# Designing a minibinder against UPF0301 protein HNR48_000174 from Pseudoteredinibacter

Target sequence: MSTPKQTMNLANQFLIAMPGLNDPSFERSLIYICHHDDEGAMGLIINQETEAQLDELLEQLDINAEQELPQKVLHGGPVRQEQGFILHSTDNGPYPKSDIICEEVALSGSLEVLEHIATGAGPEKFLVSLGYAGWAPDQLEDEIQSNSWLTAPATVEILFQVPSHLKWQKAVASLGFDPNTLQSTAGHA

Starting binder: MPPAARTSPDGDFTLAVAYLYLTKILGLSPEEVEERYEEYYEEALRENPDETPWERFRRRRRRERQ

Here is the predicted structure of the unmutated complex.
Amino acid sequence: MSTPKQTMNLANQFLIAMPGLNDPSFERSLIYICHHDDEGAMGLIINQETEAQLDELLEQLDINAEQELPQKVLHGGPVRQEQGFILHSTDNGPYPKSDIICEEVALSGSLEVLEHIATGAGPEKFLVSLGYAGWAPDQLEDEIQSNSWLTAPATVEILFQVPSHLKWQKAVASLGFDPNTLQSTAGHA
Amino acid sequence: MPPAARTSPDGDFTLAVAYLYLTKILGLSPEEVEERYEEYYEEALRENPDETPWERFRRRRRRERQ
């Protein structure tokens, strides 16, 4: 790299799908960006539940849950939907083989984290998802310039605590917009 | 799946997720699952178990570049 680069870094941000987004895969999605640099971006949809339940995944792994885990497994994105990810808080570590996204949030793809969750010794807050969203170099930046996405600072509350079906509108509201107005004013600008 | 899962060297997250995806999301029959599962098993054997999710993503992206 012979010159300084002004690389947008949206790691630990939400992408809020705008009403004009014409990709059915991402309609009304809220995406958490796990990584973003000049080689591209990777994120997880965090507001779309699948029919699969976490305890079904644990059964498949022969893991005996020592606590109740009623969570649904999420649809993380269209890429490699046969791969699982655990987005989680950083407490009760260490978490070898994880990507530390910020002080409070990490991304893991390992059985060990899931085993610790099952015993109650793992991170207190977590989401389990299948697949991911990926962007080529410059692609995410271009989509933001085309108004496909709003960006918002991520919060642990929206990420882990708000029910899936309310996450999109909570993220919109966090920017000071009325979610109902945003939905109904497509084409207003 | 019980006999293979009992002895699988991986019993790992990727293969369990693949099975769940094929059965619960795609709704495949046991025969269809068995055919597709072998493909994912071979793919899982090629993954580096020491990689983080981002390191794996970057490695796959570099393979796709010309």
């Amino acid at each position: 790299m012979s010159t300084p680069k002004q690389t947008m870094n949206l790691a630990n941000q939400f992408l809020i799908a705008m009403p004009g987004l014409n990709d059915p895969s991402f309609e009304r999605s809220l995406i958490y960006i796990c990584h973003h640099d000049d080689e591209g971006a990777m994120g997880l949809i965090i507001n779309q539940e699948t029919e699969a339940q976490l305890d079904e995944l644990l059964e498949q792994l022969d893991i005996n849950a020592e606590q109740e885990l009623p969570q649904k497994v999420l649809h993380g994105g269209p890429v490699r939907q046969e791969q699982g990810f655990i987005l989680h808080s950083t407490d009760n570590g260490p978490y070898p083989k994880s990507d530390i996204i910020c002080e409070e949030v990490a991304l893991s793809g390992s059985l060990e984290v899931l085993e610790h969750i099952a015993t109650g010794a793992g991170p207190e807050k977590f989401l389990v998802s299948l697949g991911y969203a990926g962007w080529a170099p410059d692609q995410l930046e271009d989509e933001i310039q085309s108004n496909s996405w709003l960006t918002a600072p991520a919060t642990v509350e929206i990420l882990f605590q708000v029910p899936s079906h309310l996450k999109w509108q909570k993220a919109v509201a966090s920017l000071g917009f009325d979610p109902n107005t945003l939905q109904s004013t497509a084409g207003h600008a | 799946m019980p006999p293979a899962a009992r002895t699988s060297p991986d019993g790992d997250f990727t293969l369990a997720v693949a099975y769940l995806y094929l059965t619960k999301i795609l709704g495949l029959s046991p025969e269809e699952v068995e055919e597709r599962y072998e493909e994912y098993y071979e793919e899982a054997l090629r993954e580096n178990p020491d990689e983080t999710p981002w390191e794996r993503f970057r490695r796959r992206r570099r393979r796709e570049r010309q």

All structures and binding effects described here were predicted by computation, and none is an experimental finding.

## A16Y + Y19T + R58K + R62H

In binder helix 1, A16 packed against target Q60 and L61, and Y19 against Q60. In helix 3, R58 and R62 formed salt bridges with target E39.

At first pass, this variant was predicted to bind more weakly than the starting design, which remained the reference. Y16 kept only target L61, T19 and H62 had no stable partner, and K58 merely grazed E39. Losing hold of Q60 and E39 together may explain the decline.

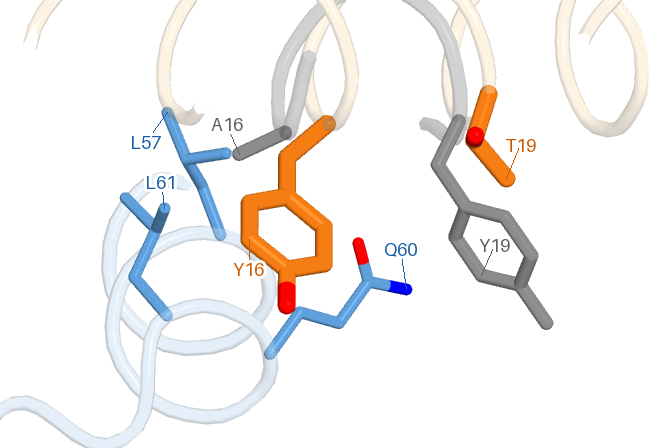
A16Y + Y19T near target L57, Q60 and L61, with old side chains gray, new ones orange and target residues blue. In every panel, a dashed line is a polar contact in that particular model; the text counts only contacts that most of the models share.

## T14Y + K24R + F57W

In helix 1, binder T14 grazed target E82 and Q83, and K24 paired with E56. In helix 3, F57 lay against target A41, M42, Y132 and G134.

When evaluated, this binder was predicted to bind far more strongly and became the reference. Y14 packed against target E82 and hydrogen-bonded to it. R24 kept the salt bridge while reaching target A52 and the E51 backbone, and W57 covered G40, M42 and Y132. Longer side chains with hydrogen-bond donors plausibly suited the acidic sites, although no edit was tested alone.

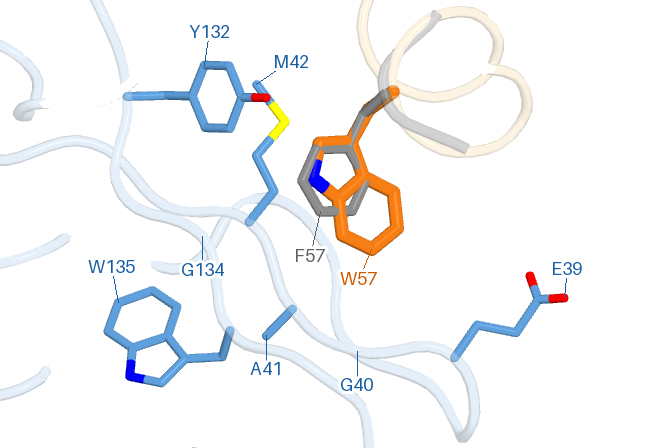
F57W among target G40, A41, M42, Y132 and G134.

## P53A + R61E

In helix 3, binder P53 rested on target F85, L107 and S108, while R61 had no stable partner in this reference.

With these edits, the target was expected to be held more weakly, so they were dropped. A53 lost target S108 but made a backbone hydrogen bond to D99, and E61 hydrogen-bonded to Y132. The contacts offered no clear explanation.

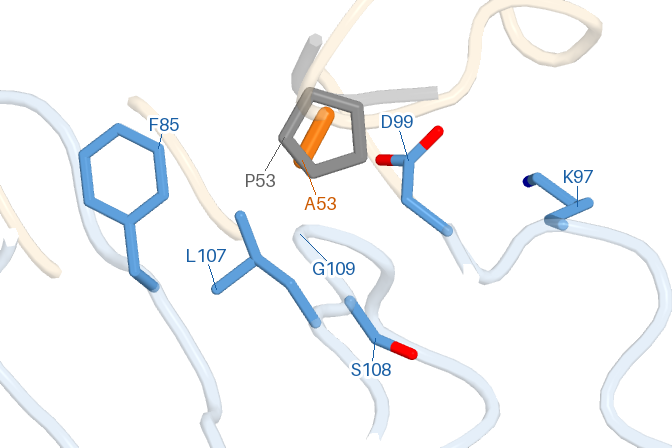
P53A beside target F85, D99, L107 and S108.

## L20G + R24M + P53N

Binder L20 touched target A52, R24 engaged E51, A52 and E56, and P53 sat on the F85 patch.

The prediction was that this set hurt binding severely, and it was discarded. G20 offered only a backbone hydrogen bond to target Q60. M24 packed broadly but could not form a salt bridge, and N53 hydrogen-bonded to target D99 and L107 while leaving F85. Lost hydrophobic cover and charge pairing probably contributed, and glycine also tends to destabilize helices.

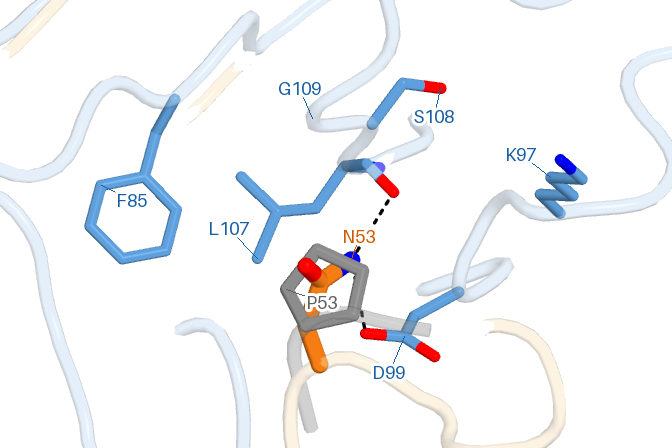
P53N near target F85, D99 and L107.

## D10S + D12M

Early in helix 1, binder D10 paired with target K97, touched S110 and hydrogen-bonded to the L111 backbone. D12 only brushed target L61.

This binder was computed to bind about as strongly as the reference, which stayed. S10 had no stable contact, while M12 packed against target L111. Either the aspartate's contacts mattered little or the new packing offset their loss.

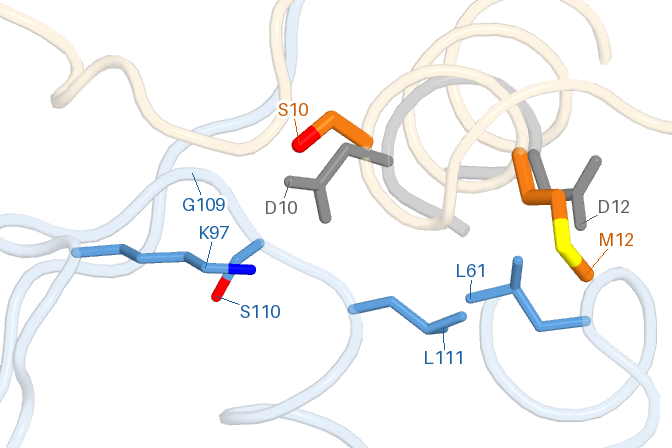
D10S + D12M near target L61, K97, S110 and L111.

## Y21F + T52S + R56A + R58K

Binder Y21, in helix 1, lay on target Q81 and E82. Loop residue T52 touched target K97, S98 and D99, hydrogen-bonding to the last. In helix 3, R56 grazed target Q83 and R58 grazed E39.

The model had the target held about equally tightly, and the edits were not kept. F21 preserved the ring's packing, S52 retained the hydrogen bond, and A56 and K58 gave up little. The tyrosine hydroxyl and threonine methyl appeared dispensable.

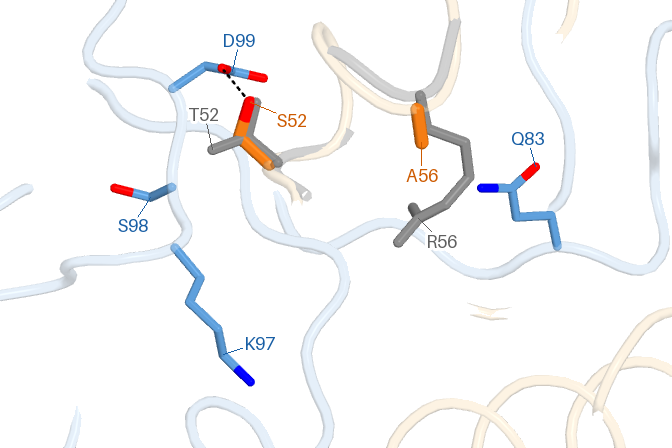
T52S + R56A near target Q83, K97, S98 and D99.

## W54I + W57Y

In helix 3, binder W54 packed against and hydrogen-bonded with target H35 and D99. W57 covered target G40, M42 and Y132.

This pair seemed to help predicted binding and became the reference. I54 kept the backbone bond to target D99 and added packing on C34 and L107. Y57 lay against target H35, M42 and Y132 and hydrogen-bonded to the A41 backbone. The smaller pair may have fitted these strands better than neighboring tryptophans.

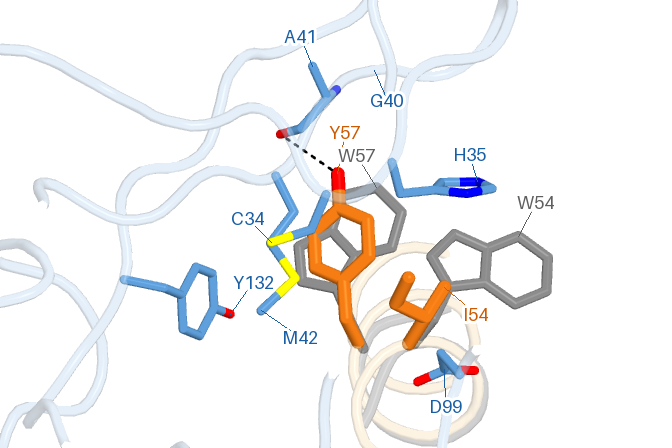
W54I + W57Y against target C34, H35, A41, M42, D99 and Y132.

## D10S + Y21L + R60L + R61K

Binder D10 engaged target K97, S110 and L111, and Y21 covered Q81 and E82. In helix 3, R60 hydrogen-bonded to target Q83 despite lying near the like-charged R80, and R61 now paired with D37 and E39.

On evaluation, predicted binding was far weaker, and the reference stood. S10 made only a backbone bond to target K97, L21 traded E82 for L130, L60 lost Q83, and K61 formed neither salt bridge. Since D10S had been tolerated earlier, the other edits were likelier causes.

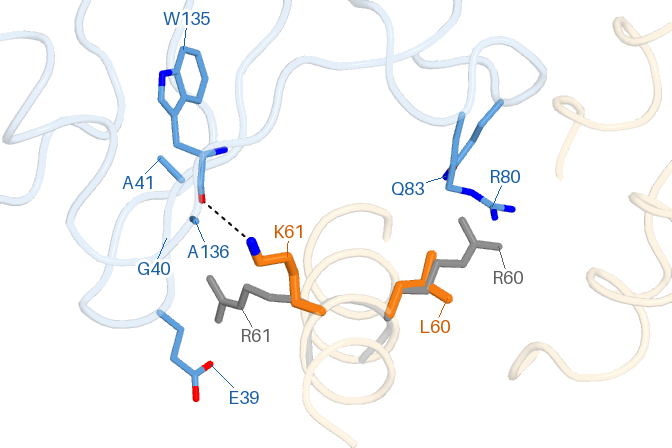
R60L + R61K near target E39, R80, Q83, W135 and A136.

## Y14L + Y21I + E55D + R65H

Binder Y14 and Y21 both lay against target E82, with Y14 hydrogen-bonded to it. In helix 3, E55 brushed target D99, and R65 paired with E39 and touched P137.

Adopting these edits was expected to loosen the hold greatly, so none was kept. L14 lost the hydrogen bond, although I21 retained its packing and added target L130. D55 sat near the like-charged target D99, and H65 lost its salt bridge. Poorer polar matching to these acidic residues was a plausible cause.

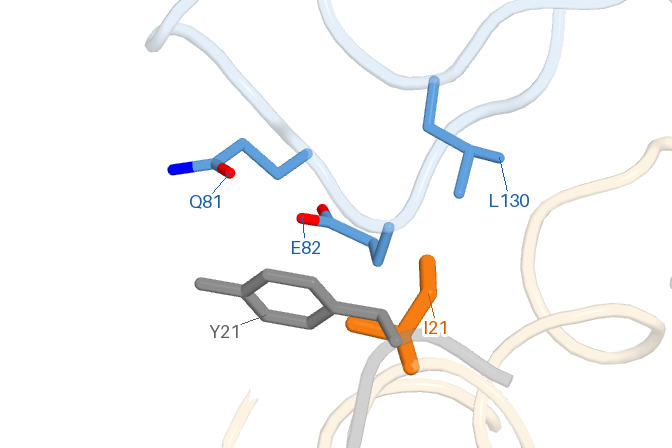
Y21I beside target Q81, E82 and L130.

## A16I + V17H + A18N + R61N

Binder A16 touched target Q60 and L61, V17 nestled among L57, E82, Q83, G84 and L130, and A18 grazed E82. R61 paired with target D37 and E39.

The set appeared very harmful to modelled binding and was dropped. I16 only brushed target L57, H17 kept L57 alone, and N61 lost both salt bridges, though N18 hydrogen-bonded to the E82 backbone. A polar ring probably fitted poorly in the partly hydrophobic pocket around position 17.

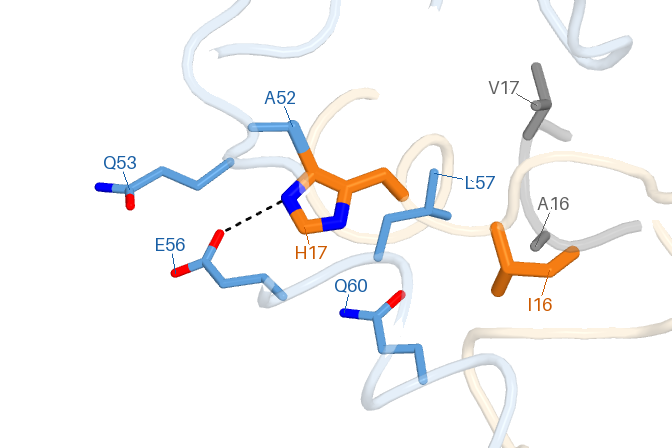
A16I + V17H near target E56, L57 and Q60, with the old binder laid onto the new pose.

## D10L + A16V + L20V + I54R

Binder D10 engaged target K97, S110 and L111, A16 touched Q60 and L61, and L20 packed on A52 and L57. I54 sat among target C34, H35, D99 and L107.

This binder was predicted to bind far more weakly than the reference and was set aside. V16 kept its partners, but L10 and V20 made only glancing contact, and R54 lost target C34 and L107. Valine was perhaps too short, and arginine too polar, to preserve the hydrophobic packing.

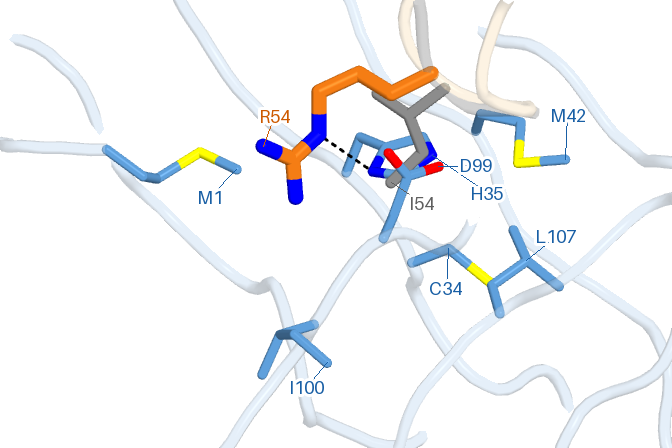
I54R near target C34, H35, D99 and L107.

## L20I + E55W + R58Q

Binder L20 rested on target A52 and L57, and E55 brushed D99. R58 now touched target H35 and paired with D37.

With this set, the computed hold was much weaker, and the reference stayed. I20 exchanged target A52 for E56, and W55 and Q58 found no stable partners. The binder shifted, and Y14 lost its hydrogen bond to target E82. Branching near the backbone at position 20 might have disturbed the seating, but its effect was not isolated.

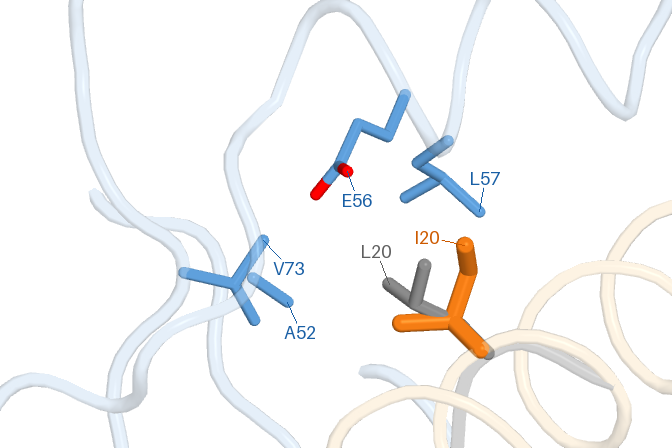
L20I beside target A52, E56, L57 and V73.

## F13M + E43D + P49Y + R65T

Binder F13, in helix 1, filled a pocket of target G84, I86, G109, S110, L111 and L114. E43, in helix 2, paired with target R80, loop residue P49 made a backbone bond to K97, and R65 paired with E39.

These edits seemed roughly neutral for predicted binding and were not retained. M13 kept much of the pocket, while D43, Y49 and T65 lost their polar links. Those links may have been peripheral, or offset by a new salt bridge from binder R58 to target E39.

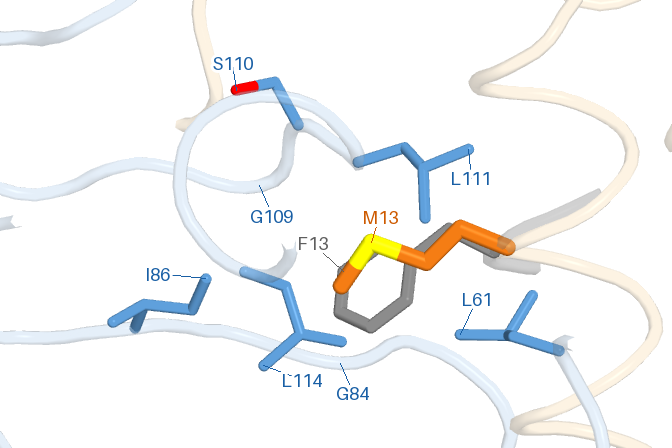
F13M among target G84, I86, G109, L111 and L114.

## Y21F + P53A + Y57W + R61E

Binder Y21 covered target Q81 and E82, and P53 rested on F85, L107 and S108. Y57 lay against target H35, M42 and Y132 and bonded to the A41 backbone, and R61 paired with D37 and E39.

Evaluated against the reference, this binder had similar predicted strength and did not replace it. F21 and W57 preserved aromatic packing, A53 bonded to target D99, and E61 to Y132. Binder R58 picked up target E39, perhaps compensating. P53A + R61E had fared worse earlier, so its effect apparently depended on the surrounding residues.

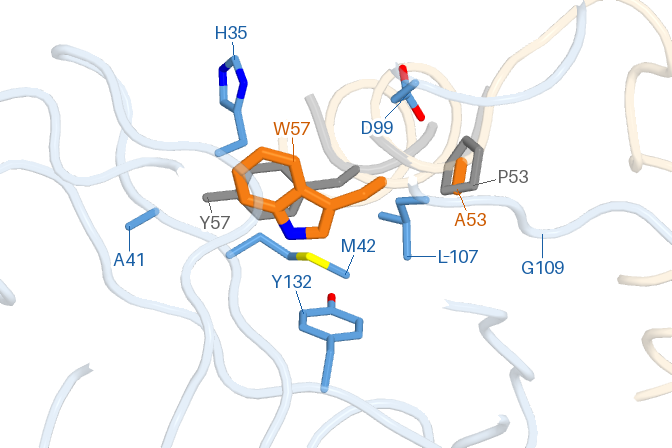
P53A + Y57W near target H35, M42, D99, L107 and Y132.

## D10E + F13L + R24P + R61L

Binder D10 paired with target K97, and F13 filled the I86 pocket. R24 engaged target E51 and E56, and R61 engaged D37 and E39.

Under these edits, the target was expected to be held far more weakly, and they were discarded. L13 stayed in the pocket, but E10, P24 and L61 lost the salt bridges at their positions, and the binder shifted. Proline, which lacks a backbone NH, may also have distorted helix 1.

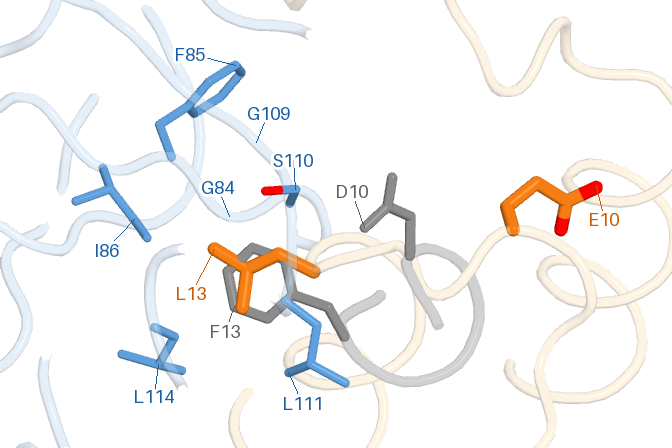
D10E + F13L near target F85, I86, G109, L111 and L114.

## P2L + T52S

Binder P2, in the N-terminal loop, had no stable contact. T52 touched target K97, S98 and D99.

The pair looked about neutral in the prediction, and the reference stayed. L2 found no partner, and S52 again kept the hydrogen bond to target D99, suggesting that a small hydroxyl side chain sufficed.

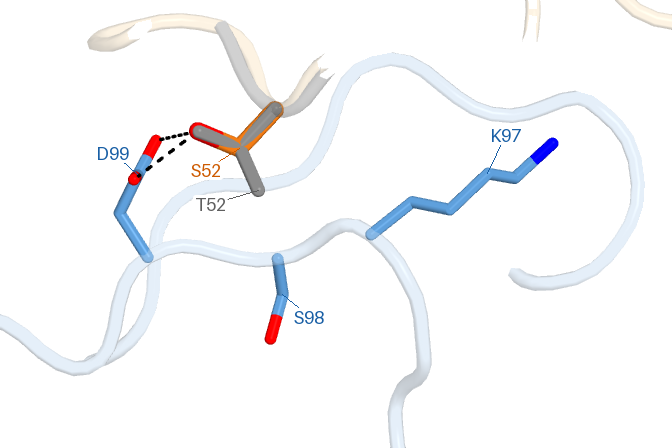
T52S beside target K97, S98 and D99.

## D10A + V17M + I25V + R58K

Binder D10 engaged target K97, S110 and L111, and V17 sat among L57, E82, Q83, G84 and L130. I25, in helix 1, touched target T50, while R58 touched H35 and paired with D37.

This binder was predicted to bind more strongly and became the reference. M17 reached target V128 while keeping L57, G84 and L130. V25 kept target T50, and A10 and K58 gave up their salt bridges. Binder P9 and A18 gained backbone hydrogen bonds to target L111 and E82, respectively. Deeper pocket filling and closer seating of helix 1 plausibly outweighed the losses, though no single edit could be credited.

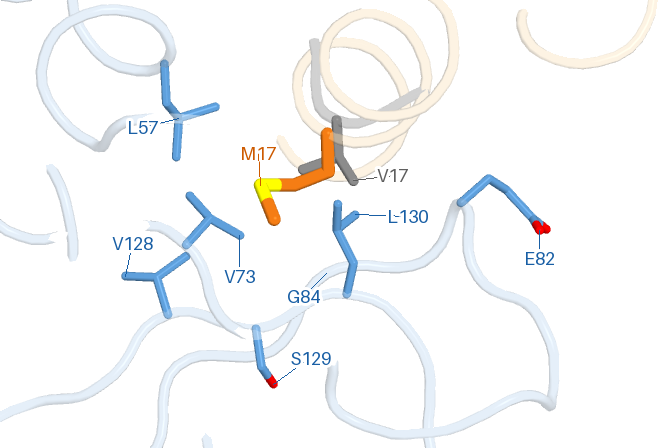
V17M among target L57, G84, V128 and L130.

## What this target wants from a binder

The best design carried T14Y + K24R + W54I + F57Y + D10A + V17M + I25V + R58K. Its modelled interface was confident, and its predicted binding was far stronger than the starting design's.

Final binder: MPPAARTSPAGDFYLAMAYLYLTRVLGLSPEEVEERYEEYYEEALRENPDETPIERYKRRRRRERQ

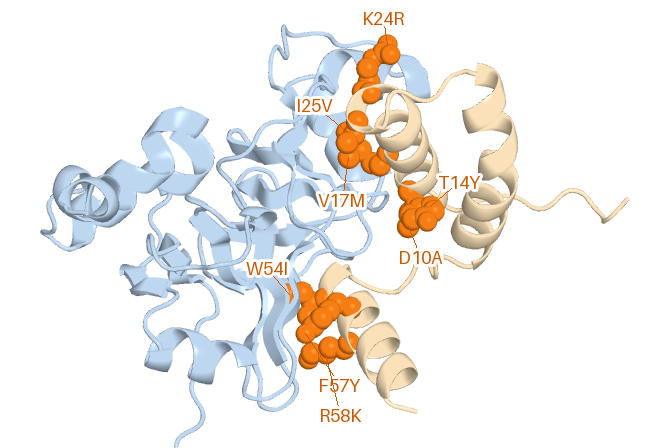
The final complex, with the target pale blue, the binder pale orange and side chains that differ from the start as orange spheres.

Edits always came in groups, so preferences at single positions remained inferences. On helix 1, the predictions favored hydrophobic side chains: phenylalanine at 13 near target I86 and L114, with methionine tolerated, methionine at 17 toward V128 and L130, and leucine at 20 against A52 and L57. They also favored tyrosine at 14 and an aromatic ring at 21 around target E82, and arginine at 24 opposite E56.

On and just before helix 3, they favored a hydroxyl at 52 for target D99, proline at 53 on F85, isoleucine at 54 near C34 and L107, and an aromatic residue at 57, tyrosine in the best design, over M42 and Y132. Arginine at 61 complemented target D37 and E39 but was replaceable in one context, and the salt bridges from binder positions 10 and 58 were dispensable.

The changes to avoid, judging by the large predicted losses they accompanied, were glycine or β-branched residues at 20, aliphatic residues at 14 or 21, histidine at 17, arginine at 54, asparagine at 53, and methionine or proline at 24.